# A nanobody against the strand face of a CheW-like domain

An isoleucine on one strand of the target, a CheW-like domain-containing protein from unclassified Nitrospirota, offered a binder two things at once: a nonpolar side chain to cover and a backbone to hydrogen-bond with. The starting nanobody used both. All structures and binding effects described here were computed, and none was measured.

Target sequence: MIKKASESQFMIFRILDKLFGIKLTEAVEIISPSRIREIPLSYFYVKGIMDYRGYYLPIMSLRRRFSLDDPIDGEKFILVVNADERFGFTIDEVMGIAAVSDDKIEPSPPKVMGISSKFVTGLIKHDERQAVILDVNLLFTTQSRIQLAL

Starting nanobody: QVQLQESGGGLVQAGGSLRLSCAASERITSFNSMGWFRQAPGREREFLAQILTSGGVTYYAESVKDRTTISRDNAKNTVYLEMNNLNADDTGIYFCAAQNGFGLGKEEAYDYWGQGTQVTVSS

Predicted structure:
């Protein structure tokens, strides 16, 4: 007999025409992109670093990480996350916060929206659209920050 | 009927700090976001800071992010603005606002507004 289902909260954001989410507890701050310093010879999904509240913050592109289209427009914000590592990644828009019963979080097929399930902890519905819940720790391996990869 | 009431304004010395409170007549988690704006005499209303009421994710205007903190206390139905190192350009009317959406920093996205509280920075 299943008792009461636990509930999880996700921050939902858009990249291109796709919806994604991360655990709300991993989201720290949204910032406007400013001066991002490119790092030569970094991984292709690393846009660079920026000064963030006295620290260097690596900035990554999920468009590049997932081999999505990379048009000039969009990428209006950076979502700062704090999990095993502190990073930022570009997003196009904040779409909301979803509170979802854990039994409504569906497992991912091997690929969803062209994205390998190894980055995905689950799928949910948000406003009649499918959102792909990401495992932030699996997106960004230890450490593509050239200056901090000591 | 949603009501937002700012408090904590008044006269502040240059180099000092302010801490404003915004009490809501409803639970602040019934809104998706709350924020602070200000309007100096003869100028347009300016976005300062926004907080998503569930989870506390913040967004700041670039011009003030280094000296400004937005926070909330859901149990008290209150959102706060702290700003340090004040100068004369910080003089104006400070408004609390709330929205049912997630528009970041956009005045037109905010549905509900307080009446504002005057902050005057003296030298």
């Amino acid at each position: 007999m299943i008792k009461k289902a636990s509930e999880s909260q996700f921050m939902i954001f858009r990249i291109l025409d796709k919806l994604f989410g991360i655990k709300l507890t991993e989201a720290v701050e949204i910032i406007s992109p400013s001066r991002i310093r490119e790092i030569p010879l970094s991984y292709f999904y690393v846009k660079g670093i920026m000064d963030y509240r006295g620290y260097y913050l690596p900035i990554m592109s999920l468009r590049r990480r997932f081999s999505l289209d990379d048009p000039i427009d969009g990428e209006k914000f950076i979502l700062v996350v704090n999990a095993d590592e502190r990073f930022g990644f570009t997003i196009d828009e904040v779409m909301g916060i979803a509170a979802v019963s854990d039994d409504k979080i569906e497992p991912s097929p091997p690929k969803v929206m062209g994205i390998s399930s190894k980055f995905v902890t689950g799928l949910i519905k948000h406003d009649e659209r499918q959102a792909v819940i990401l495992d932030v720790n699996l997106l960004f391996t230890t450490q593509s920050r050239i200056q901090l990869a000591l | 009927q949603v009501q937002l009431q700012e408090s904590g304004g008044g006269l502040v010395q240059a180099g000092g700090s302010l801490r404003l409170s915004c009490a809501a007549s409803e639970r602040i988690t019934s809104f998706n976001s709350m924020g602070w704006f200000r309007q100096a005499p003869g100028r347009e209303r300016e976005f300062l800071a926004q907080i998503l009421t569930s989870g506390g994710v913040t967004y700041y205007a670039e011009s003030v992010k280094d000296r400004t903190t937005i926070s909330r206390d859901n149990a008290k139905n209150t959102v706060y603005l702290e700003m340090n190192n004040l100068n004369a350009d910080d003089t104006g009317i400070y408004f609390c606002a709330a929205q049912n959406g997630f528009g970041l920093g956009k005045e037109e996205a905010y549905d509900y507004w307080g009446q504002g509280t005057q902050v005057t920075v003296s030298s």

Numbering runs sequentially along each chain, not by an antibody scheme, and that isoleucine is target I30. In the binder's CDR2, T58 paired with its backbone, V57 and Y59 lay against it, and L52 and S54 rested on target I97. From CDR3, L104 also reached I30, while F102 lay along the strand containing target V94.

## The CDR2 strand and CDR3 around target I30

Round 1 tested Y59→R + L104→A, which in this model appeared to leave the binder much worse at binding the target. Binder Y59 had covered target I30, I31 and F77 and hydrogen-bonded to S32, while L104 had met target I30, F77 and V94. The variant could not be placed reliably. A charged side chain and a very short one probably covered this nonpolar patch poorly, though their effects were not separated.

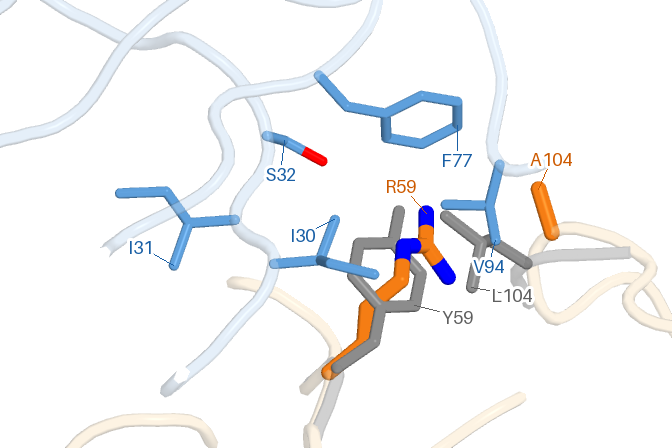
Y59→R + L104→A laid onto the earlier pose near target I30, S32, F77 and V94, with old side chains gray, new ones orange and target residues blue. Here and below, any dashes link polar atoms that lie close in one sampled model; the description keeps to bonds found in a majority of the models.

In round 2, predicted binding after V57→I + F102→H improved, and this became the best design so far. Binder I57 kept valine's contacts with target M11, A27, E29 and I30 and added L24. Binder H102 lay against target M95, where phenylalanine had touched V94, G96 and I97. Isoleucine's extra carbon may have filled the nonpolar surface better, but either mutation could have supplied the gain.

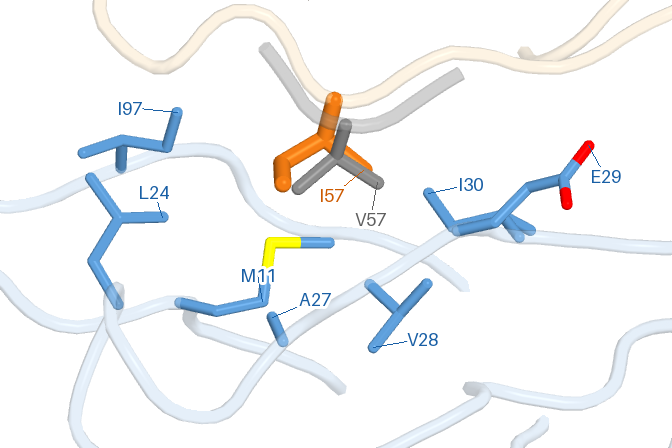
V57→I among target M11, L24, A27, E29 and I30.

Predicted affinity for I57→F, in round 3, was severely compromised. Isoleucine had fitted among target M11, L24, A27, E29 and I30, whereas phenylalanine gave no dependable binding mode. Since both are hydrophobic, the likely problem was the size and shape of the ring.

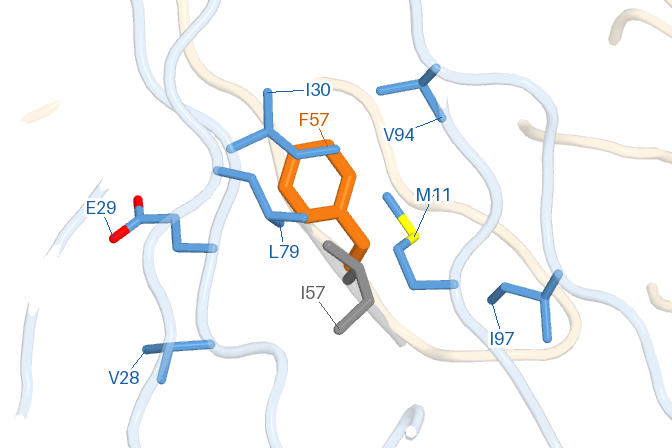
I57→F laid onto the earlier pose near target M11, V28, I30 and L79.

The I57→Q + L104→E variant of round 4 was predicted to bind far worse. Both original side chains had touched target I30, and no convincing complex emerged without them. Burying an amide and a carboxylate against nonpolar residues would probably cost hydration with little in return.

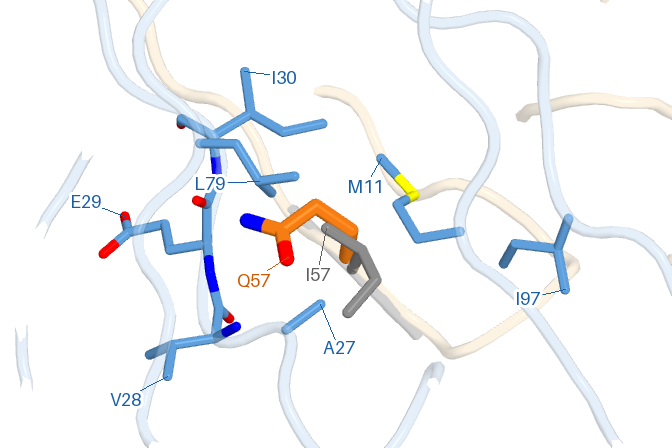
I57→Q laid onto the earlier pose near target M11, A27, E29 and I30.

## The backbone pairing and the nonpolar surface beside it

In round 5, L52→R + T58→V was a large loss for predicted binding. Binder L52 had been resting on target M11 and I97, and T58 had paired with the backbone of target I30. The variant's position was uncertain. Arginine's charge seemed a poor match for that surface, but valine was not tested separately.

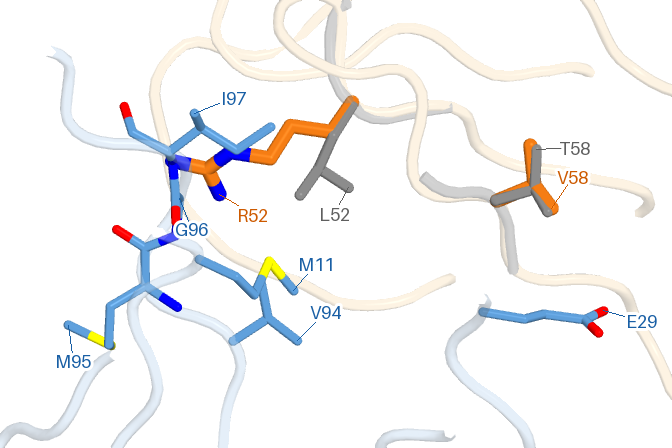
L52→R + T58→V laid onto the earlier pose near target M11, E29, V94 and I97.

Round 6 brought T58→D + H102→P, which appeared to leave the modelled binder far weaker. The bond to target I30 and the contact with target M95 gave way to an unresolved interface. Aspartate favors strands less than threonine does, and proline restricts a loop's backbone, so either could have disturbed the fit.

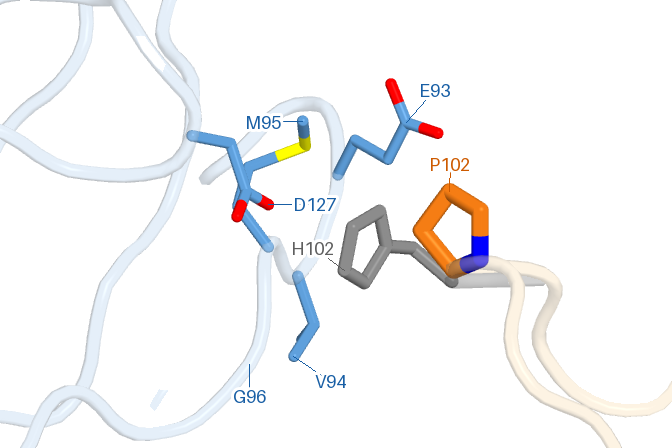
H102→P laid onto the earlier pose near target E93, V94, M95 and G96.

Computed binding after L104→F, in round 7, was sharply reduced. The ring touched target I30, F77 and V94 just as leucine had, but binder I57 lost its contact with I30. The added bulk may have displaced neighboring parts of the interface.

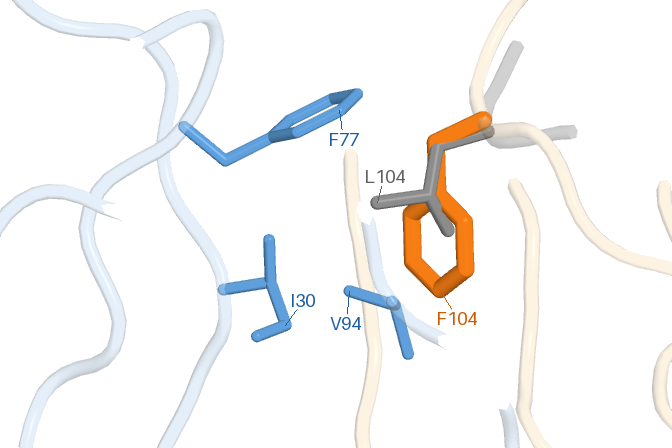
L104→F against target I30, F77 and V94.

In round 8, predicted affinity for T58→A + G103→E improved, and both mutations were carried forward. Binder A58 kept the hydrogen bond to target I30, which needs only backbone atoms. G103 had made no steady contact, whereas E103 sat near the like charge of target E93, and binder H102 gained a contact with target G96. That contact may have helped, but neighboring acids would normally repel, so the contacts did not fully explain the gain.

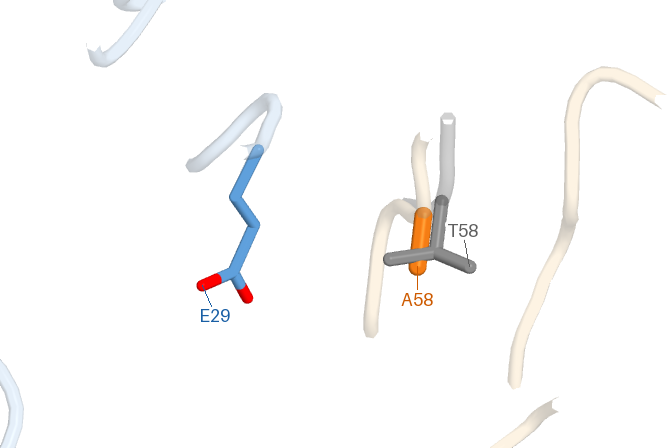
T58→A beside target E29.

## CDR2 side chains facing target S32, I97 and L24

The Y59→F variant of round 9 bound far worse in the model. Tyrosine had lain on target I30, I31 and F77 and hydrogen-bonded to S32. Removing only its hydroxyl left no trustworthy placement, suggesting that the polar contact helped anchor the ring.

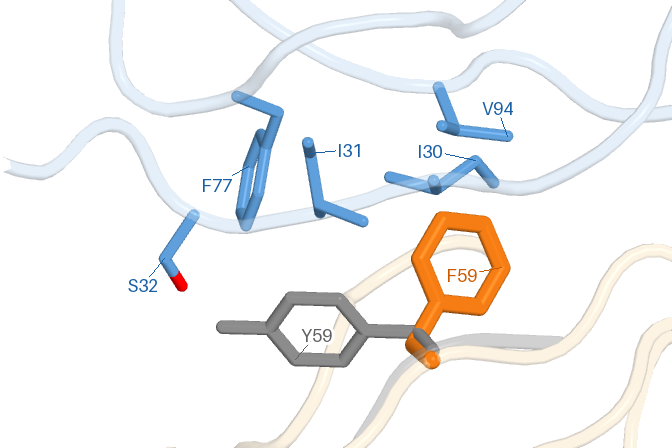
Y59→F laid onto the earlier pose near target I30, I31, S32 and F77.

In round 10, L52→F was a gain for predicted binding and joined the best design so far. Leucine had touched target M11 and I97. Phenylalanine gave up M11, kept I97 and reached I30 and V94, plausibly bridging the nonpolar side chains of two target strands. A close approach between binder K106 and target K76 also disappeared, which may have eased repulsion.

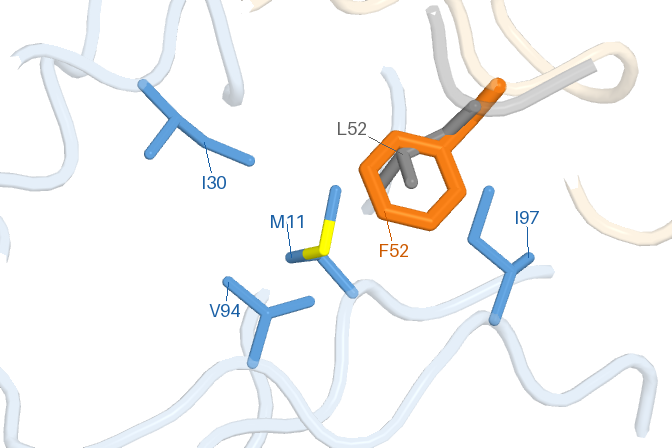
L52→F among target M11, I30, V94 and I97.

Round 11 tested I57→W + L104→V, which appeared to make modelled binding much poorer. By then binder I57 touched target M11, A27, V28, E29 and I30, and L104 still covered target I30, F77 and V94. The variant had no clear docking position. Tryptophan may have been too large, valine too short, or both.

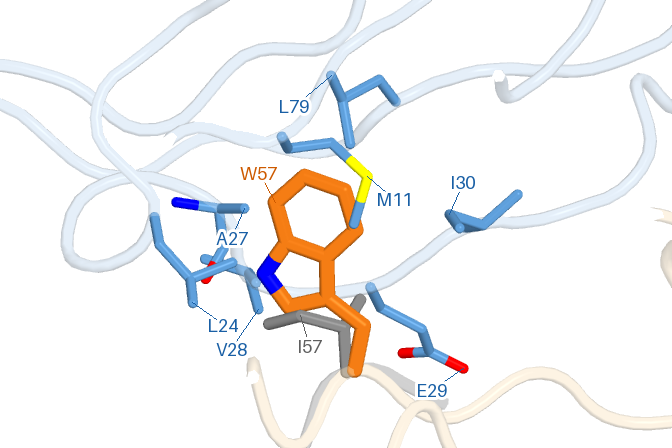
I57→W laid onto the earlier pose near target M11, L24, V28 and I30.

Predicted binding after G55→P + Y59→F, in round 12, fell steeply. Binder P55 pressed on target L24, which glycine had only grazed. F59 kept the ring contacts with target I30, I31 and F77 but lacked the bond to S32, consistent with round 9. Binder F52 also lost target I30, and binder I57 lost target V28.

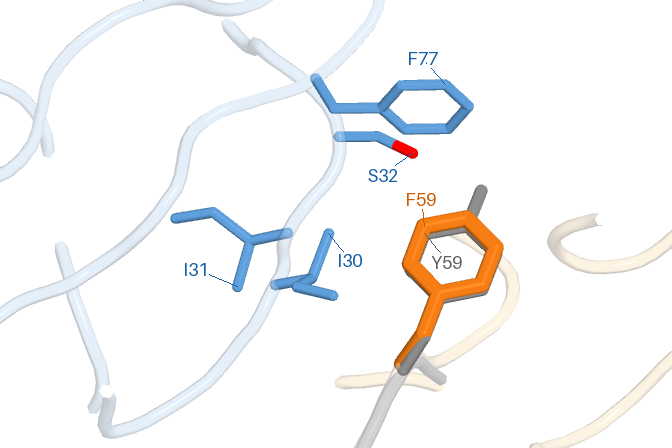
Y59→F beside target I30, I31, S32 and F77.

Expected affinity for F52→I, in round 13, was badly compromised. The ring had spanned target I30, V94 and I97, and isoleucine yielded no reliable complex. Because leucine had been tolerated here, isoleucine's branching next to the backbone may have mattered along with its shorter reach.

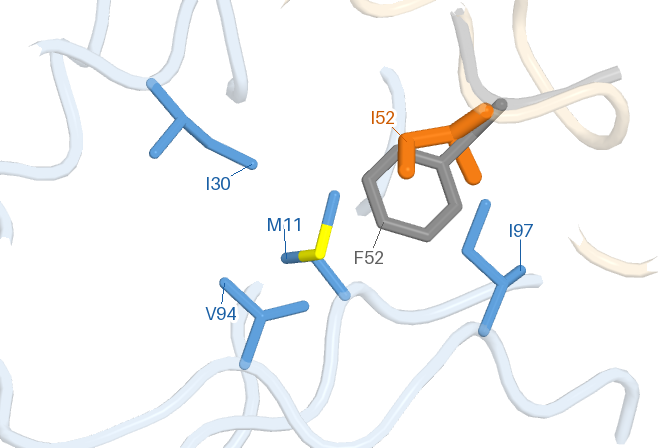
F52→I laid onto the earlier pose near target M11, I30, V94 and I97.

In round 14, the binder's N32→I + G55→P variant was predicted to bind far worse. Position 32, in CDR1, made no steady target contact before or after. P55 again met target L24, and binder H102 gained a hydrogen bond to the backbone of target M95. As in round 12, however, F52 lost target I30 and I57 lost target V28. The repetition suggested that proline reshaped CDR2, although it was never tested alone.

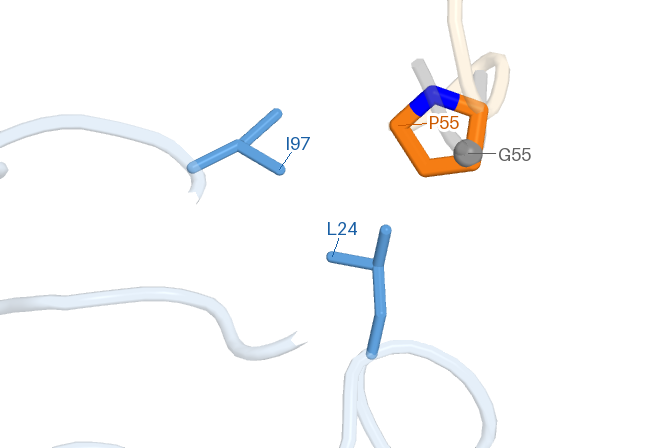
G55→P near target L24 and I97.

## Hydrogen bonds to the target backbone

A58→N, in round 15, was a loss for predicted binding. Both residues made the same backbone bond with target I30, so the contacts did not explain the decline. Asparagine's low preference for strands was one possible cause.

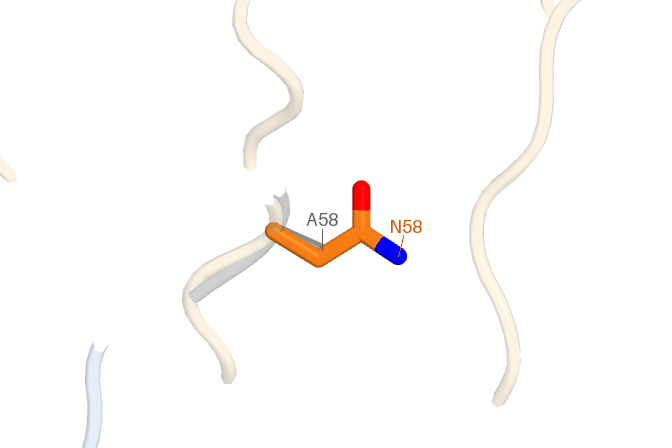
A58→N, with no target residue close enough to be drawn.

Round 16 tested G55→H + H102→Y, which in the model appeared to weaken binding greatly. Where glycine had brushed target L24, H55 lay on L24 and I97. Binder H102 had touched target V94 and M95 and hydrogen-bonded to the V94 backbone, whereas Y102 met G96 and I97 without that bond. Binder I57 also lost target V28. The missing bond or crowding at position 55 could have been responsible.

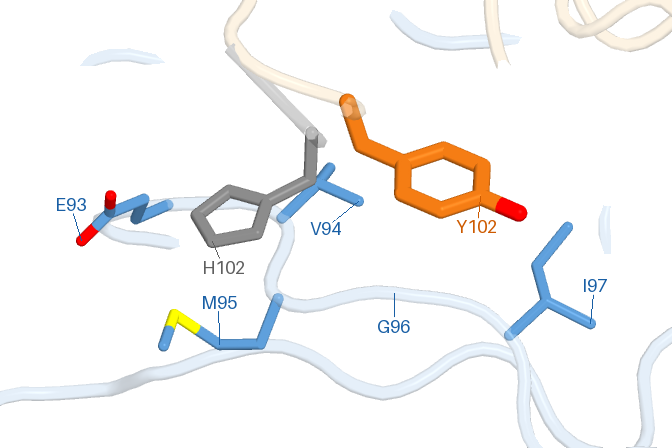
H102→Y along target V94, M95, G96 and I97.

## The patch formed by target I30, F77 and V94

In round 17, computed binding after F52→I + L104→E was greatly reduced. Both original residues had covered target I30 and V94, and the variant found no well-defined position. F52→I had already been damaging alone, so any added cost of putting a charge on this patch remained an inference.

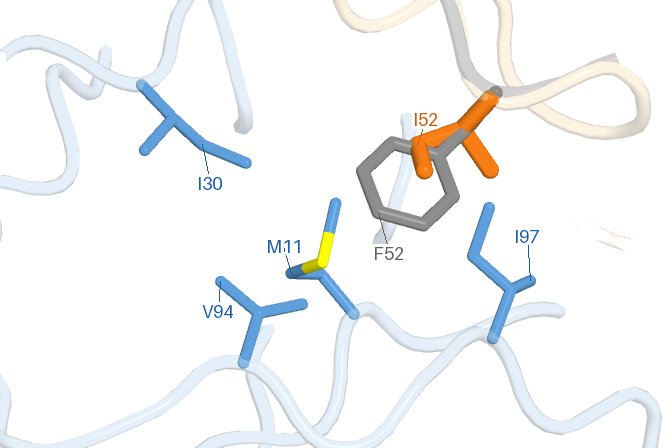
F52→I laid onto the earlier pose beside target M11, I30, V94 and I97.

Predicted affinity for L104→Y, in round 18, was severely compromised. Leucine had sat against target I30, F77 and V94, while the tyrosine variant could not be placed with confidence. Together with round 7, this suggested too little room for an aromatic ring.

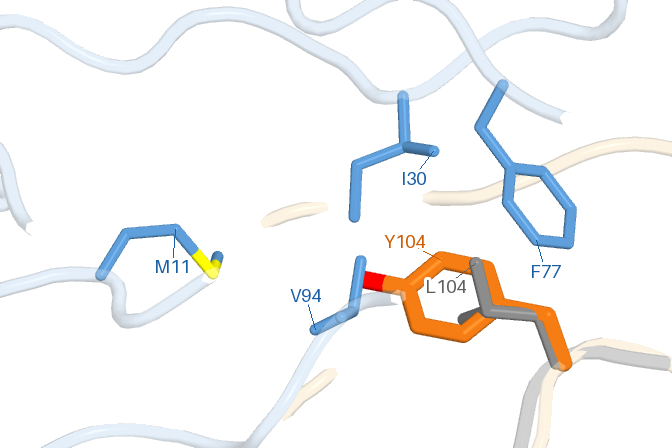
L104→Y laid onto the earlier pose near target M11, I30, F77 and V94.

## The whole interface

The best design overall came from round 10 and carried L52→F + V57→I + T58→A + F102→H + G103→E. It was predicted to bind far better than the starting nanobody, with a confidently modelled interface.

Final nanobody: QVQLQESGGGLVQAGGSLRLSCAASERITSFNSMGWFRQAPGREREFLAQIFTSGGIAYYAESVKDRTTISRDNAKNTVYLEMNNLNADDTGIYFCAAQNGHELGKEEAYDYWGQGTQVTVSS

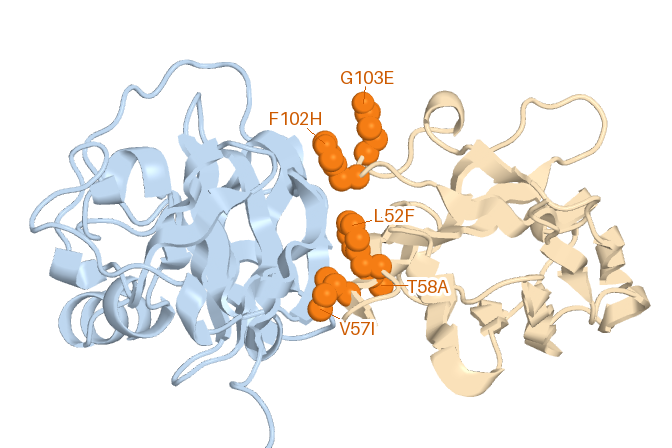
The final complex, with the target pale blue, the binder pale orange and side chains that differ from the start as orange spheres.

The predictions favored closely fitted nonpolar side chains around target I30. On the binder, that meant phenylalanine at 52 to span target I30, V94 and I97, a compact branched residue such as isoleucine at 57, and leucine at 104 against target F77 and V94. Hydrogen bonds bordered this core. Tyrosine at 59 reached target S32, the backbone at 58 paired with target I30, with alanine preferred to asparagine, and histidine at 102 bonded to the backbone of target V94. I57, A58, H102 and E103 all arrived in paired mutations, so their individual shares of the gains remained unknown.

The predictions disfavored aromatic rings at binder positions 57 and 104, isoleucine at 52 and removal of the Y59 hydroxyl. On evidence from paired mutations only, they also argued against charges at 52, 59 or 104, shortening L104 and replacing G55. Hydrophobicity alone was not enough in these models, since each core position appeared to need a particular size and shape.